User: What is the target, and where does the binder sit on it?

Target: MRKKSFLIVDDSPAVVKRLSLILESLGHQVVGSAANGLEAIDKARSLRPDAITMDIQMPEMGGLEATRHILHEQPDKPVIIITAHGQESTVVDAIAAGAKYFICKPIEKEKVEDVLNKVFRDD

Starting minibinder, 76 residues: PSEEEREEEELREARRFYNITMVQVVLAELRGDKEGFRRFYEANRERIERVYEVLRRHGLNSDVFLLEDLIDELLR

Expert: The target is a response regulator from Pseudomonadota, possibly just one domain of it. The site combines a helix bearing Val92, Ile95 and Ala96 with a strand bearing Tyr101 and Phe102, bordered by charged Glu88, Lys100, Lys118 and Arg121. The binder lays its first and third helices across this surface. All structures and binding effects here are computed predictions, not laboratory measurements. Each step edits the template, meaning the best binder so far.

User: What does V23W/E29W do in the first helix?

Expert: Val23 rests against the target's Val92, Ile95 and Ala96, and Glu29 against its Phe102. The result is a large predicted loss. The binder can no longer be placed reliably. Two tryptophans may be too bulky here, though neither can be blamed individually.

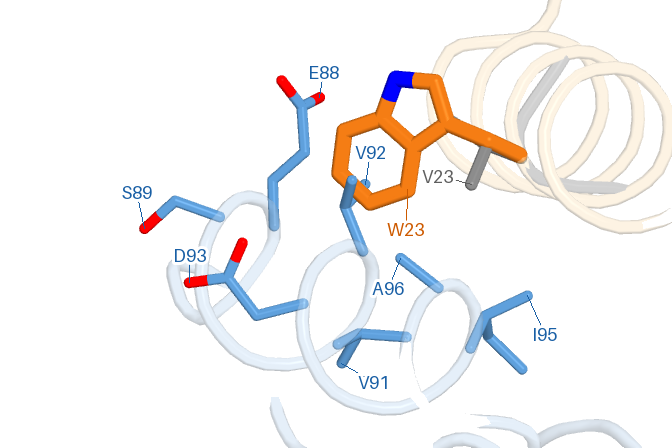
V23W near target Val92, Ile95 and Ala96, with the old side chain gray, the new one orange and target residues blue. The close-ups each come from a single predicted structure, whose polar contacts are dashed; only those that persist from model to model count as bonds in the text.

User: And V23M alone?

Expert: Val23 starts from the same three target contacts, and predicted binding is about unchanged. Methionine touches target Val92 and Ala96 but not Ile95. A flexible hydrophobic chain seems tolerated without adding anything, so the template keeps valine.

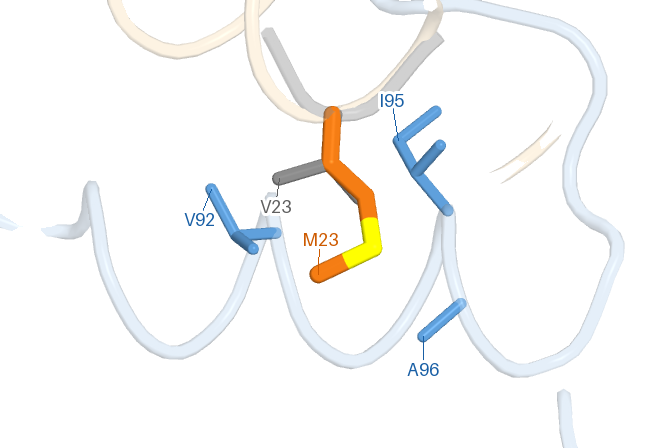
V23M beside target Val92, Ile95 and Ala96.

User: What about N19A, one turn earlier?

Expert: Asn19 hydrogen bonds to the backbone of target Ala96. Replacing it brings a predicted gain, and N19A joins the template. Alanine only grazes Ala96, so new contacts do not explain this. Its helix preference may help, as may having no polar amide to strip of water beside a hydrophobic patch.

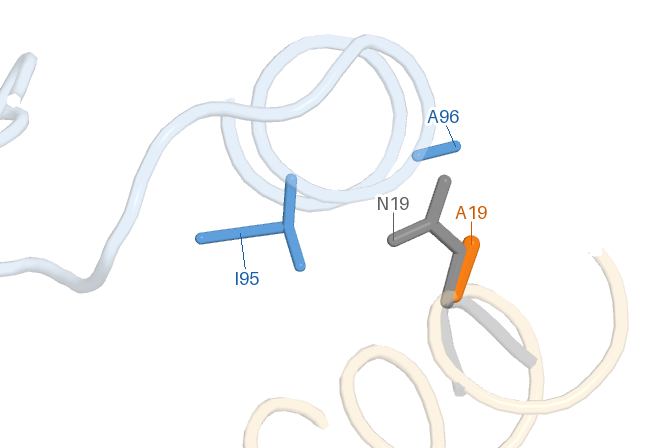
N19A beside target Ile95 and Ala96.

User: How does M22F/S62D fare?

Expert: Met22, in the first helix, brushes target Ile95, Lys100 and Tyr101, while Ser62, in the third, brushes target Asp122. This step gives a large predicted loss. Phe22 leans on Ile95 and Lys100, Asp62 finds no lasting partner, and the binder moves, giving up several hydrophobic contacts and making others. The new seating may fit less well, but either edit could be responsible.

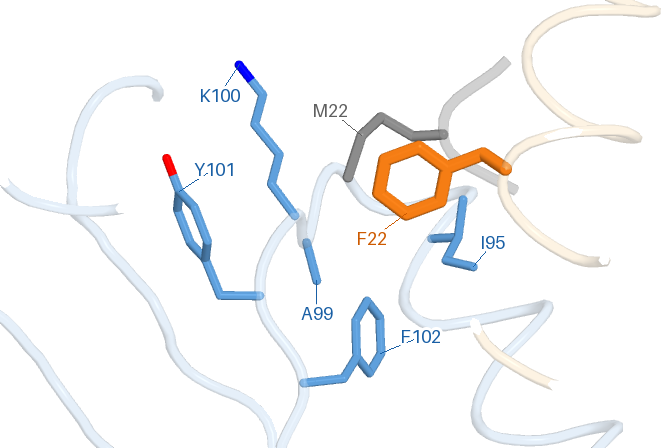
M22F among target Ile95, Lys100, Tyr101 and Phe102.

User: What happens with V26M/L70Y?

Expert: Val26 touches target Ile95, Tyr101 and Phe102, and Leu70, in the third helix, lies against target Tyr101 and Lys118. A predicted loss follows. Tyr70 keeps both partners, but Met26 lets go of Ile95 as the binder repositions. The larger side chains may disturb the fit over the strand, separately or together.

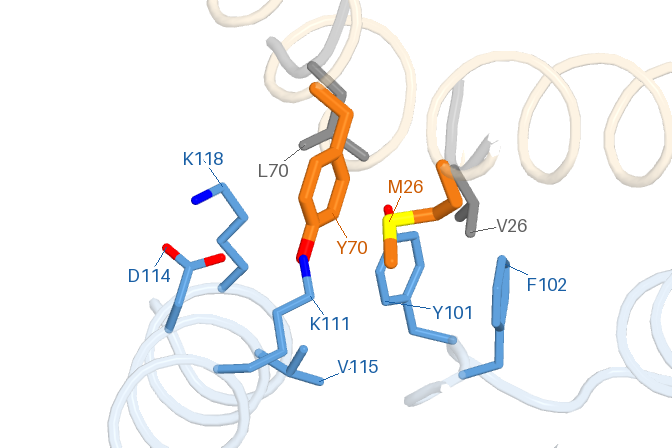
V26M/L70Y with target Tyr101, Phe102 and Lys118.

User: And F65D, in the third helix?

Expert: Phe65 lies against target Arg121 and Asp122. The prediction stays about level, and the template stands. Aspartate makes only glancing contact with Arg121, which suggests that the ring's packing at this edge contributes little.

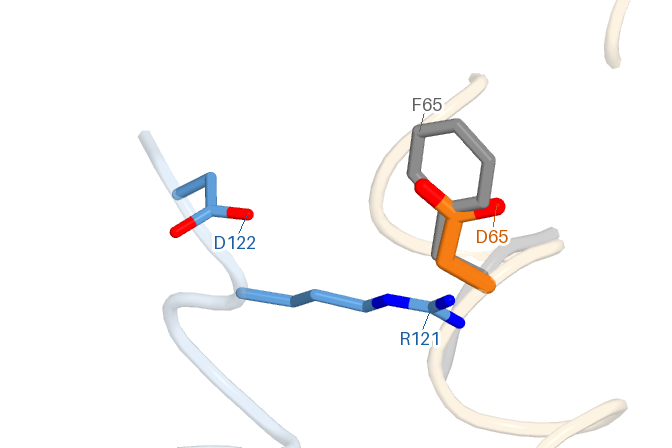
F65D beside target Arg121 and Asp122.

User: What does L70K do?

Expert: Leu70 covers target Tyr101 and Lys118, and the edit produces a large predicted loss. Lys70 still touches Tyr101 and even hydrogen bonds to it, but puts a positive charge near Lys118. Some first-helix contacts also disappear. Repulsion and poorer hydrophobic packing probably outweigh the new bond.

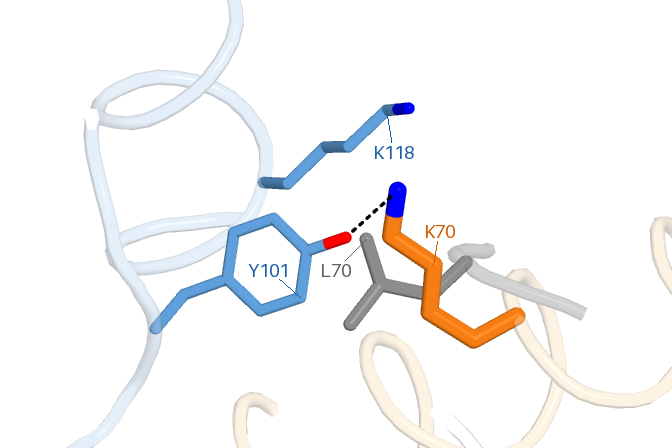
L70K beside target Tyr101 and Lys118.

User: What about R16Y/L30E?

Expert: In the first helix, Arg16 has no consistent target contact, while Leu30 touches target Glu88, Val91 and Phe102. The pair delivers a large predicted gain, and both edits enter the template. Tyr16 settles on target Val92, and Glu30 forms a salt bridge with target Lys111.

The binder also reseats. Its Arg15, Tyr18 and Ala19 now meet target Ala96, Ile95 and Val92 respectively, while its Val23, Val26 and Leu27 each give up a contact on that helix. Spreading the packing along more of the binder plausibly helps, though this step cannot credit either edit alone.

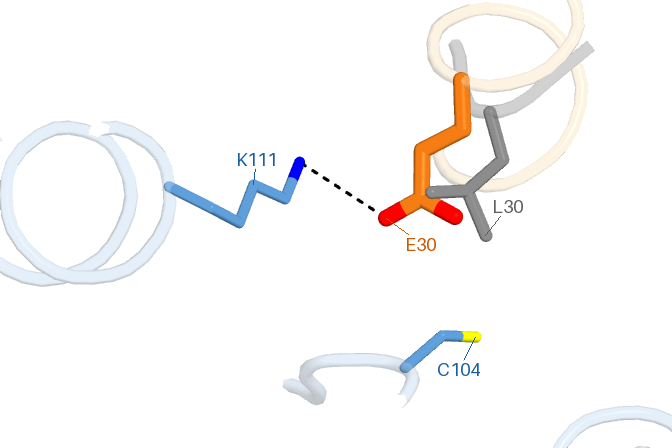
L30E near target Cys104 and Lys111.

User: How does A19R/E30L compare?

Expert: Ala19 now nestles among target Val92, Ile95 and Ala96, and Glu30 pairs with target Lys111. Changing both is a predicted loss. Arg19 hydrogen bonds to the Ala96 backbone, Leu30 recovers its former partners, and the binder's Arg15, Tyr16 and Tyr18 lose their packing. Arginine may prop the helices apart, although the edit at 30 could also contribute.

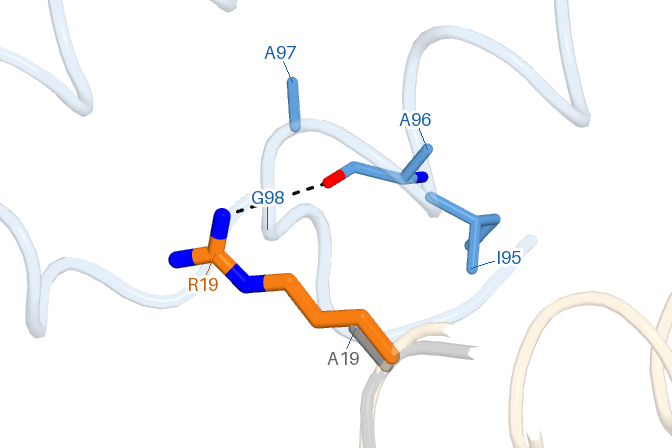
A19R near target Ile95, Ala96 and Gly98.

User: And L27I?

Expert: Leu27 contacts target Glu88 and Phe102. There is little predicted change, so leucine stays. Isoleucine reaches the same partners, apparently serving equally well despite its different branching.

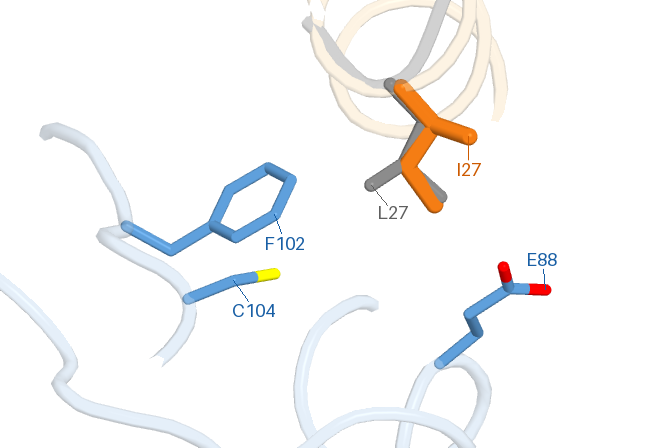
L27I with target Glu88, Phe102 and Cys104.

User: What comes of A43E/S62D?

Expert: Ala43, in the second helix, has no regular target partner, and Ser62 now hydrogen bonds to target Lys100. Predicted binding holds roughly steady, leaving the template as it is. Glu43 stays out of the interface, while Asp62 loses the bond and sits near the like charge of target Asp122. The serine's bond therefore looks dispensable.

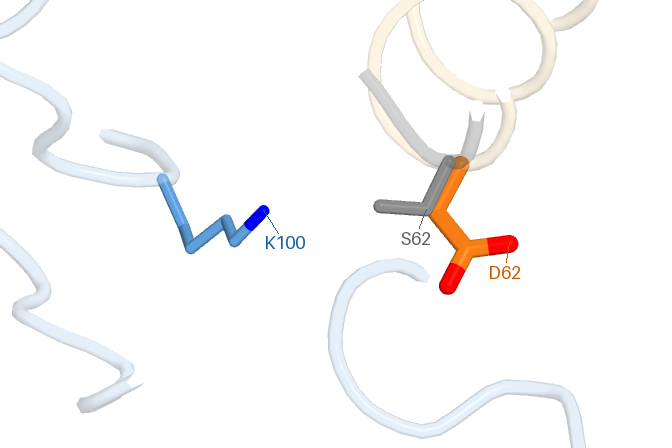
S62D near target Lys100.

User: What about L70R?

Expert: Leu70 still rests on target Tyr101 and Lys118. Arginine there brings a predicted loss. It keeps both contacts and hydrogen bonds to Tyr101, but the salt bridge from binder Arg31 to target Glu88 disappears. As with lysine, a positive charge beside Lys118 seems a poor trade for a hydrophobic side chain.

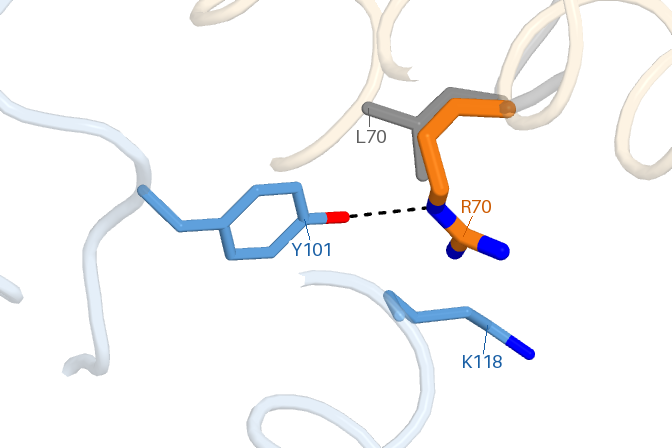
L70R beside target Tyr101 and Lys118.

User: What does A19N do on this template?

Expert: Ala19 sits against target Val92, Ile95 and Ala96. Restoring asparagine causes a large predicted loss. The hydrogen bond to the Ala96 backbone returns, but the binder moves and its Arg15, Tyr16 and Tyr18 come off the target helix. This single edit suggests that a small residue at 19 lets its neighbours get close, which is worth more than the bond.

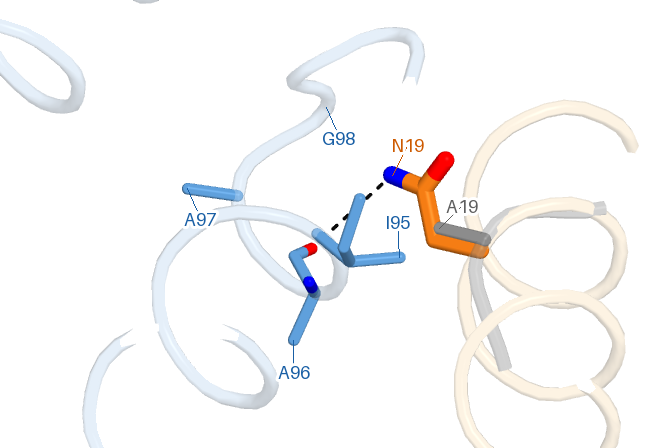
A19N near target Ile95, Ala96 and Gly98.

User: And M22F/V26I?

Expert: Met22 touches target Tyr101, and Val26 touches both that ring and target Phe102. The predicted outcome is about even, and neither edit is kept. Phe22 adds contacts with target Ile95 and Phe102, Ile26 holds the same partners, and binder Glu30 loses its salt bridge. These changes may cancel, or each may matter little.

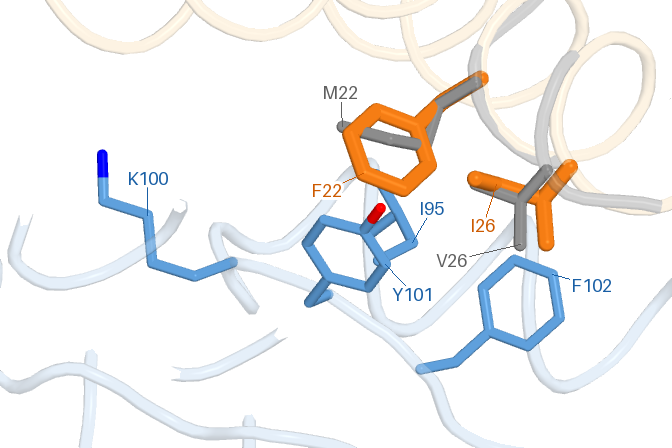
M22F/V26I with target Ile95, Tyr101 and Phe102.

User: How does R15M/L70W turn out?

Expert: Arg15 leans on target Ala96, and Leu70 on target Tyr101 and Lys118. The predicted loss is large. Both replacements keep those partners, while binder Arg31 loses its bridge to target Glu88. The contacts hardly explain so large an effect. Tryptophan may be too bulky, but its role cannot be separated from that of R15M.

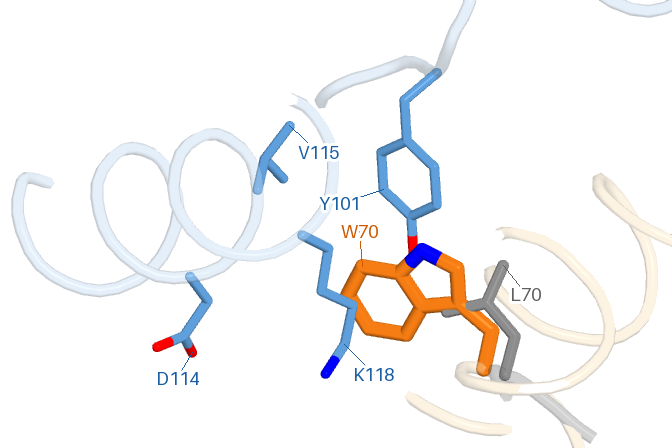
L70W among target Tyr101, Asp114, Val115 and Lys118.

User: What about L27P/L70F?

Expert: Leu27 meets target Glu88 and Phe102, and Leu70 meets target Tyr101 and Lys118. This too is a large predicted loss. Phe70 retains its partners, but Pro27 only skims Phe102, and the bridge from binder Arg31 to Glu88 is lost. Proline lacks a backbone hydrogen bond donor and may distort the first helix, though the ring at 70 could share the blame.

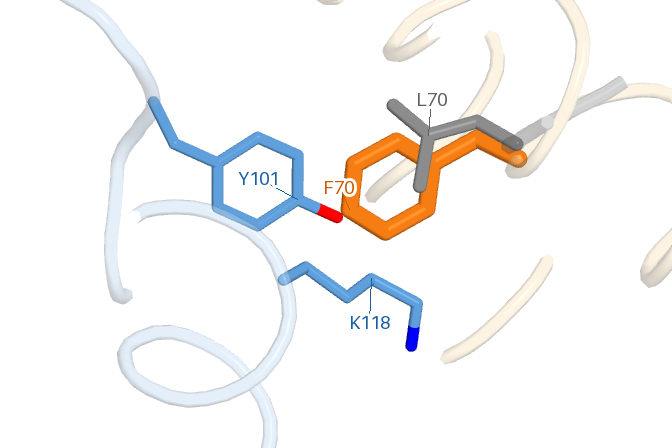
L70F beside target Tyr101 and Lys118.

User: And E73Q, in the third helix?

Expert: Glu73 forms a salt bridge with target Lys118. The prediction hardly moves, and the template keeps glutamate. Gln73 has only faint contact with the lysine, so this bridge probably adds little, as is common for charge pairs exposed to water.

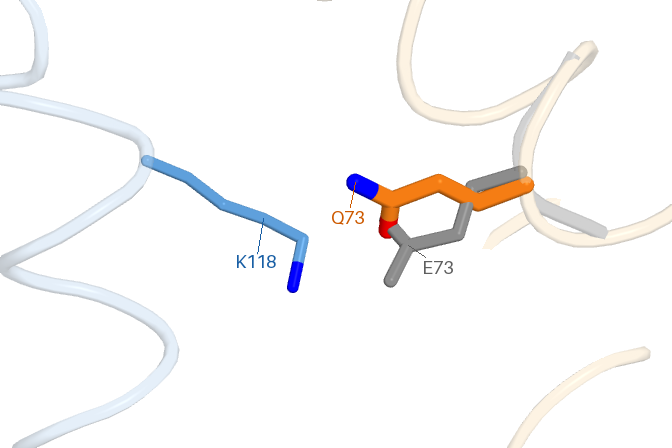
E73Q near target Lys118.

User: What does E30R do?

Expert: Glu30 pairs with target Lys111. Reversing the charge gives no clear predicted gain or loss, so the edit is not kept. Arg30 instead touches target Cys104 and hydrogen bonds to the backbone of target Lys105, which may make up for the missing bridge.

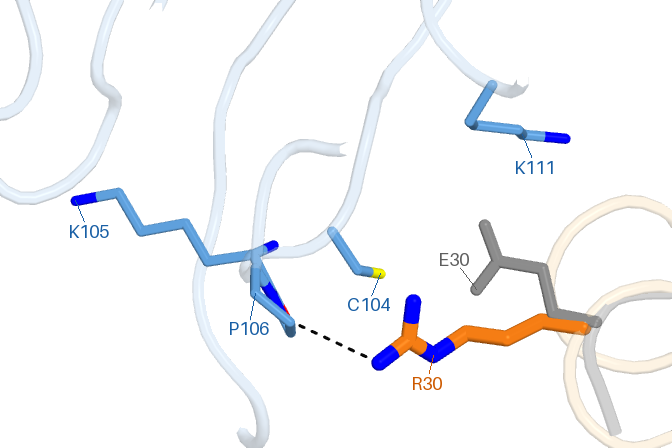
E30R among target Cys104, Lys105 and Lys111.

User: And E30H?

Expert: Glu30 again starts out paired with target Lys111, and predicted binding remains much the same. Histidine rests against target Cys104 without a salt bridge, further suggesting that the bridge is not essential. The template is unchanged.

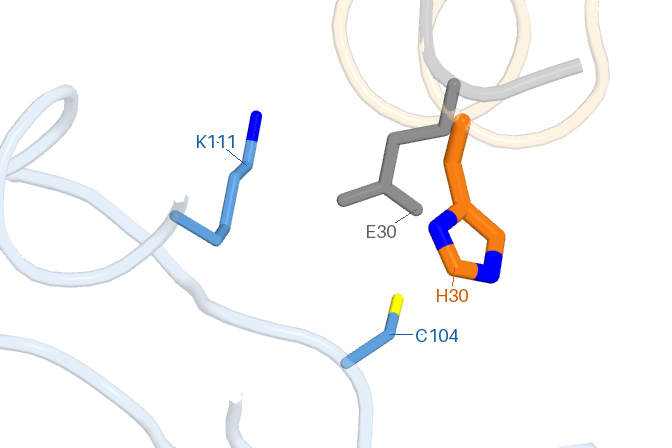
E30H near target Cys104 and Lys111.

User: Which design is best overall?

Expert: The template carrying R16Y/N19A/L30E is best, with a large predicted gain over the start and a confidently modelled interface.

Final binder: PSEEEREEEELREARYFYAITMVQVVLAEERGDKEGFRRFYEANRERIERVYEVLRRHGLNSDVFLLEDLIDELLR

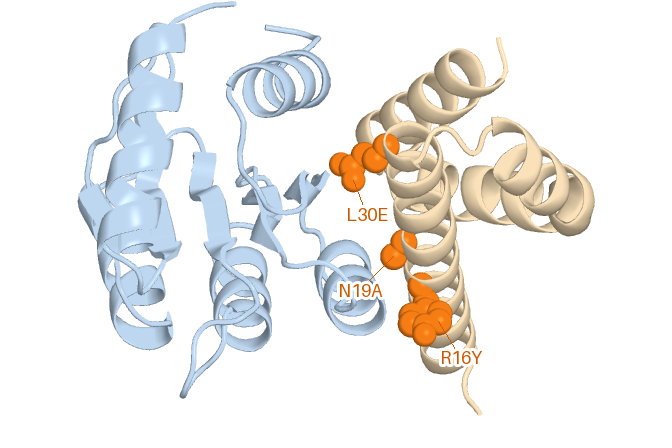
The whole final complex, with the target pale blue, the binder pale orange and the side chains that differ from the start as orange spheres.

User: So what does this target want from a binder?

Expert: The predictions favor a first helix lying close along the target's Val92, Ile95 and Ala96. The clearest preference there is for small alanine at binder position 19, surrounded by the binder's Arg15, Tyr16, Tyr18 and Ile20. Tyr16 and Glu30 give their predicted gain as a pair, but arginine and histidine serve about equally at 30, so that position need not be acidic.

Further along, moderately sized hydrophobic side chains at binder positions 22, 23, 26 and 27 cover the target's Val91, Tyr101 and Phe102, with some room for substitution. On the third helix, Leu66 and Leu70 cover target Tyr101 and Lys118, and every variant that replaces Leu70 shows a predicted loss. Around the edge, binder Arg31, Asp63 and Asp69 pair with target Glu88, Lys100 and Arg121, though no step edits them. Binder positions 65 and 73 appear tolerant.

The predictions argue against asparagine at 19 and positive charge at 70, even though both offer hydrogen bonds. Less certainly, because the evidence comes from paired edits, they also disfavor arginine at 19, aromatic rings at 70, tryptophans at 23 and 29, and proline at 27.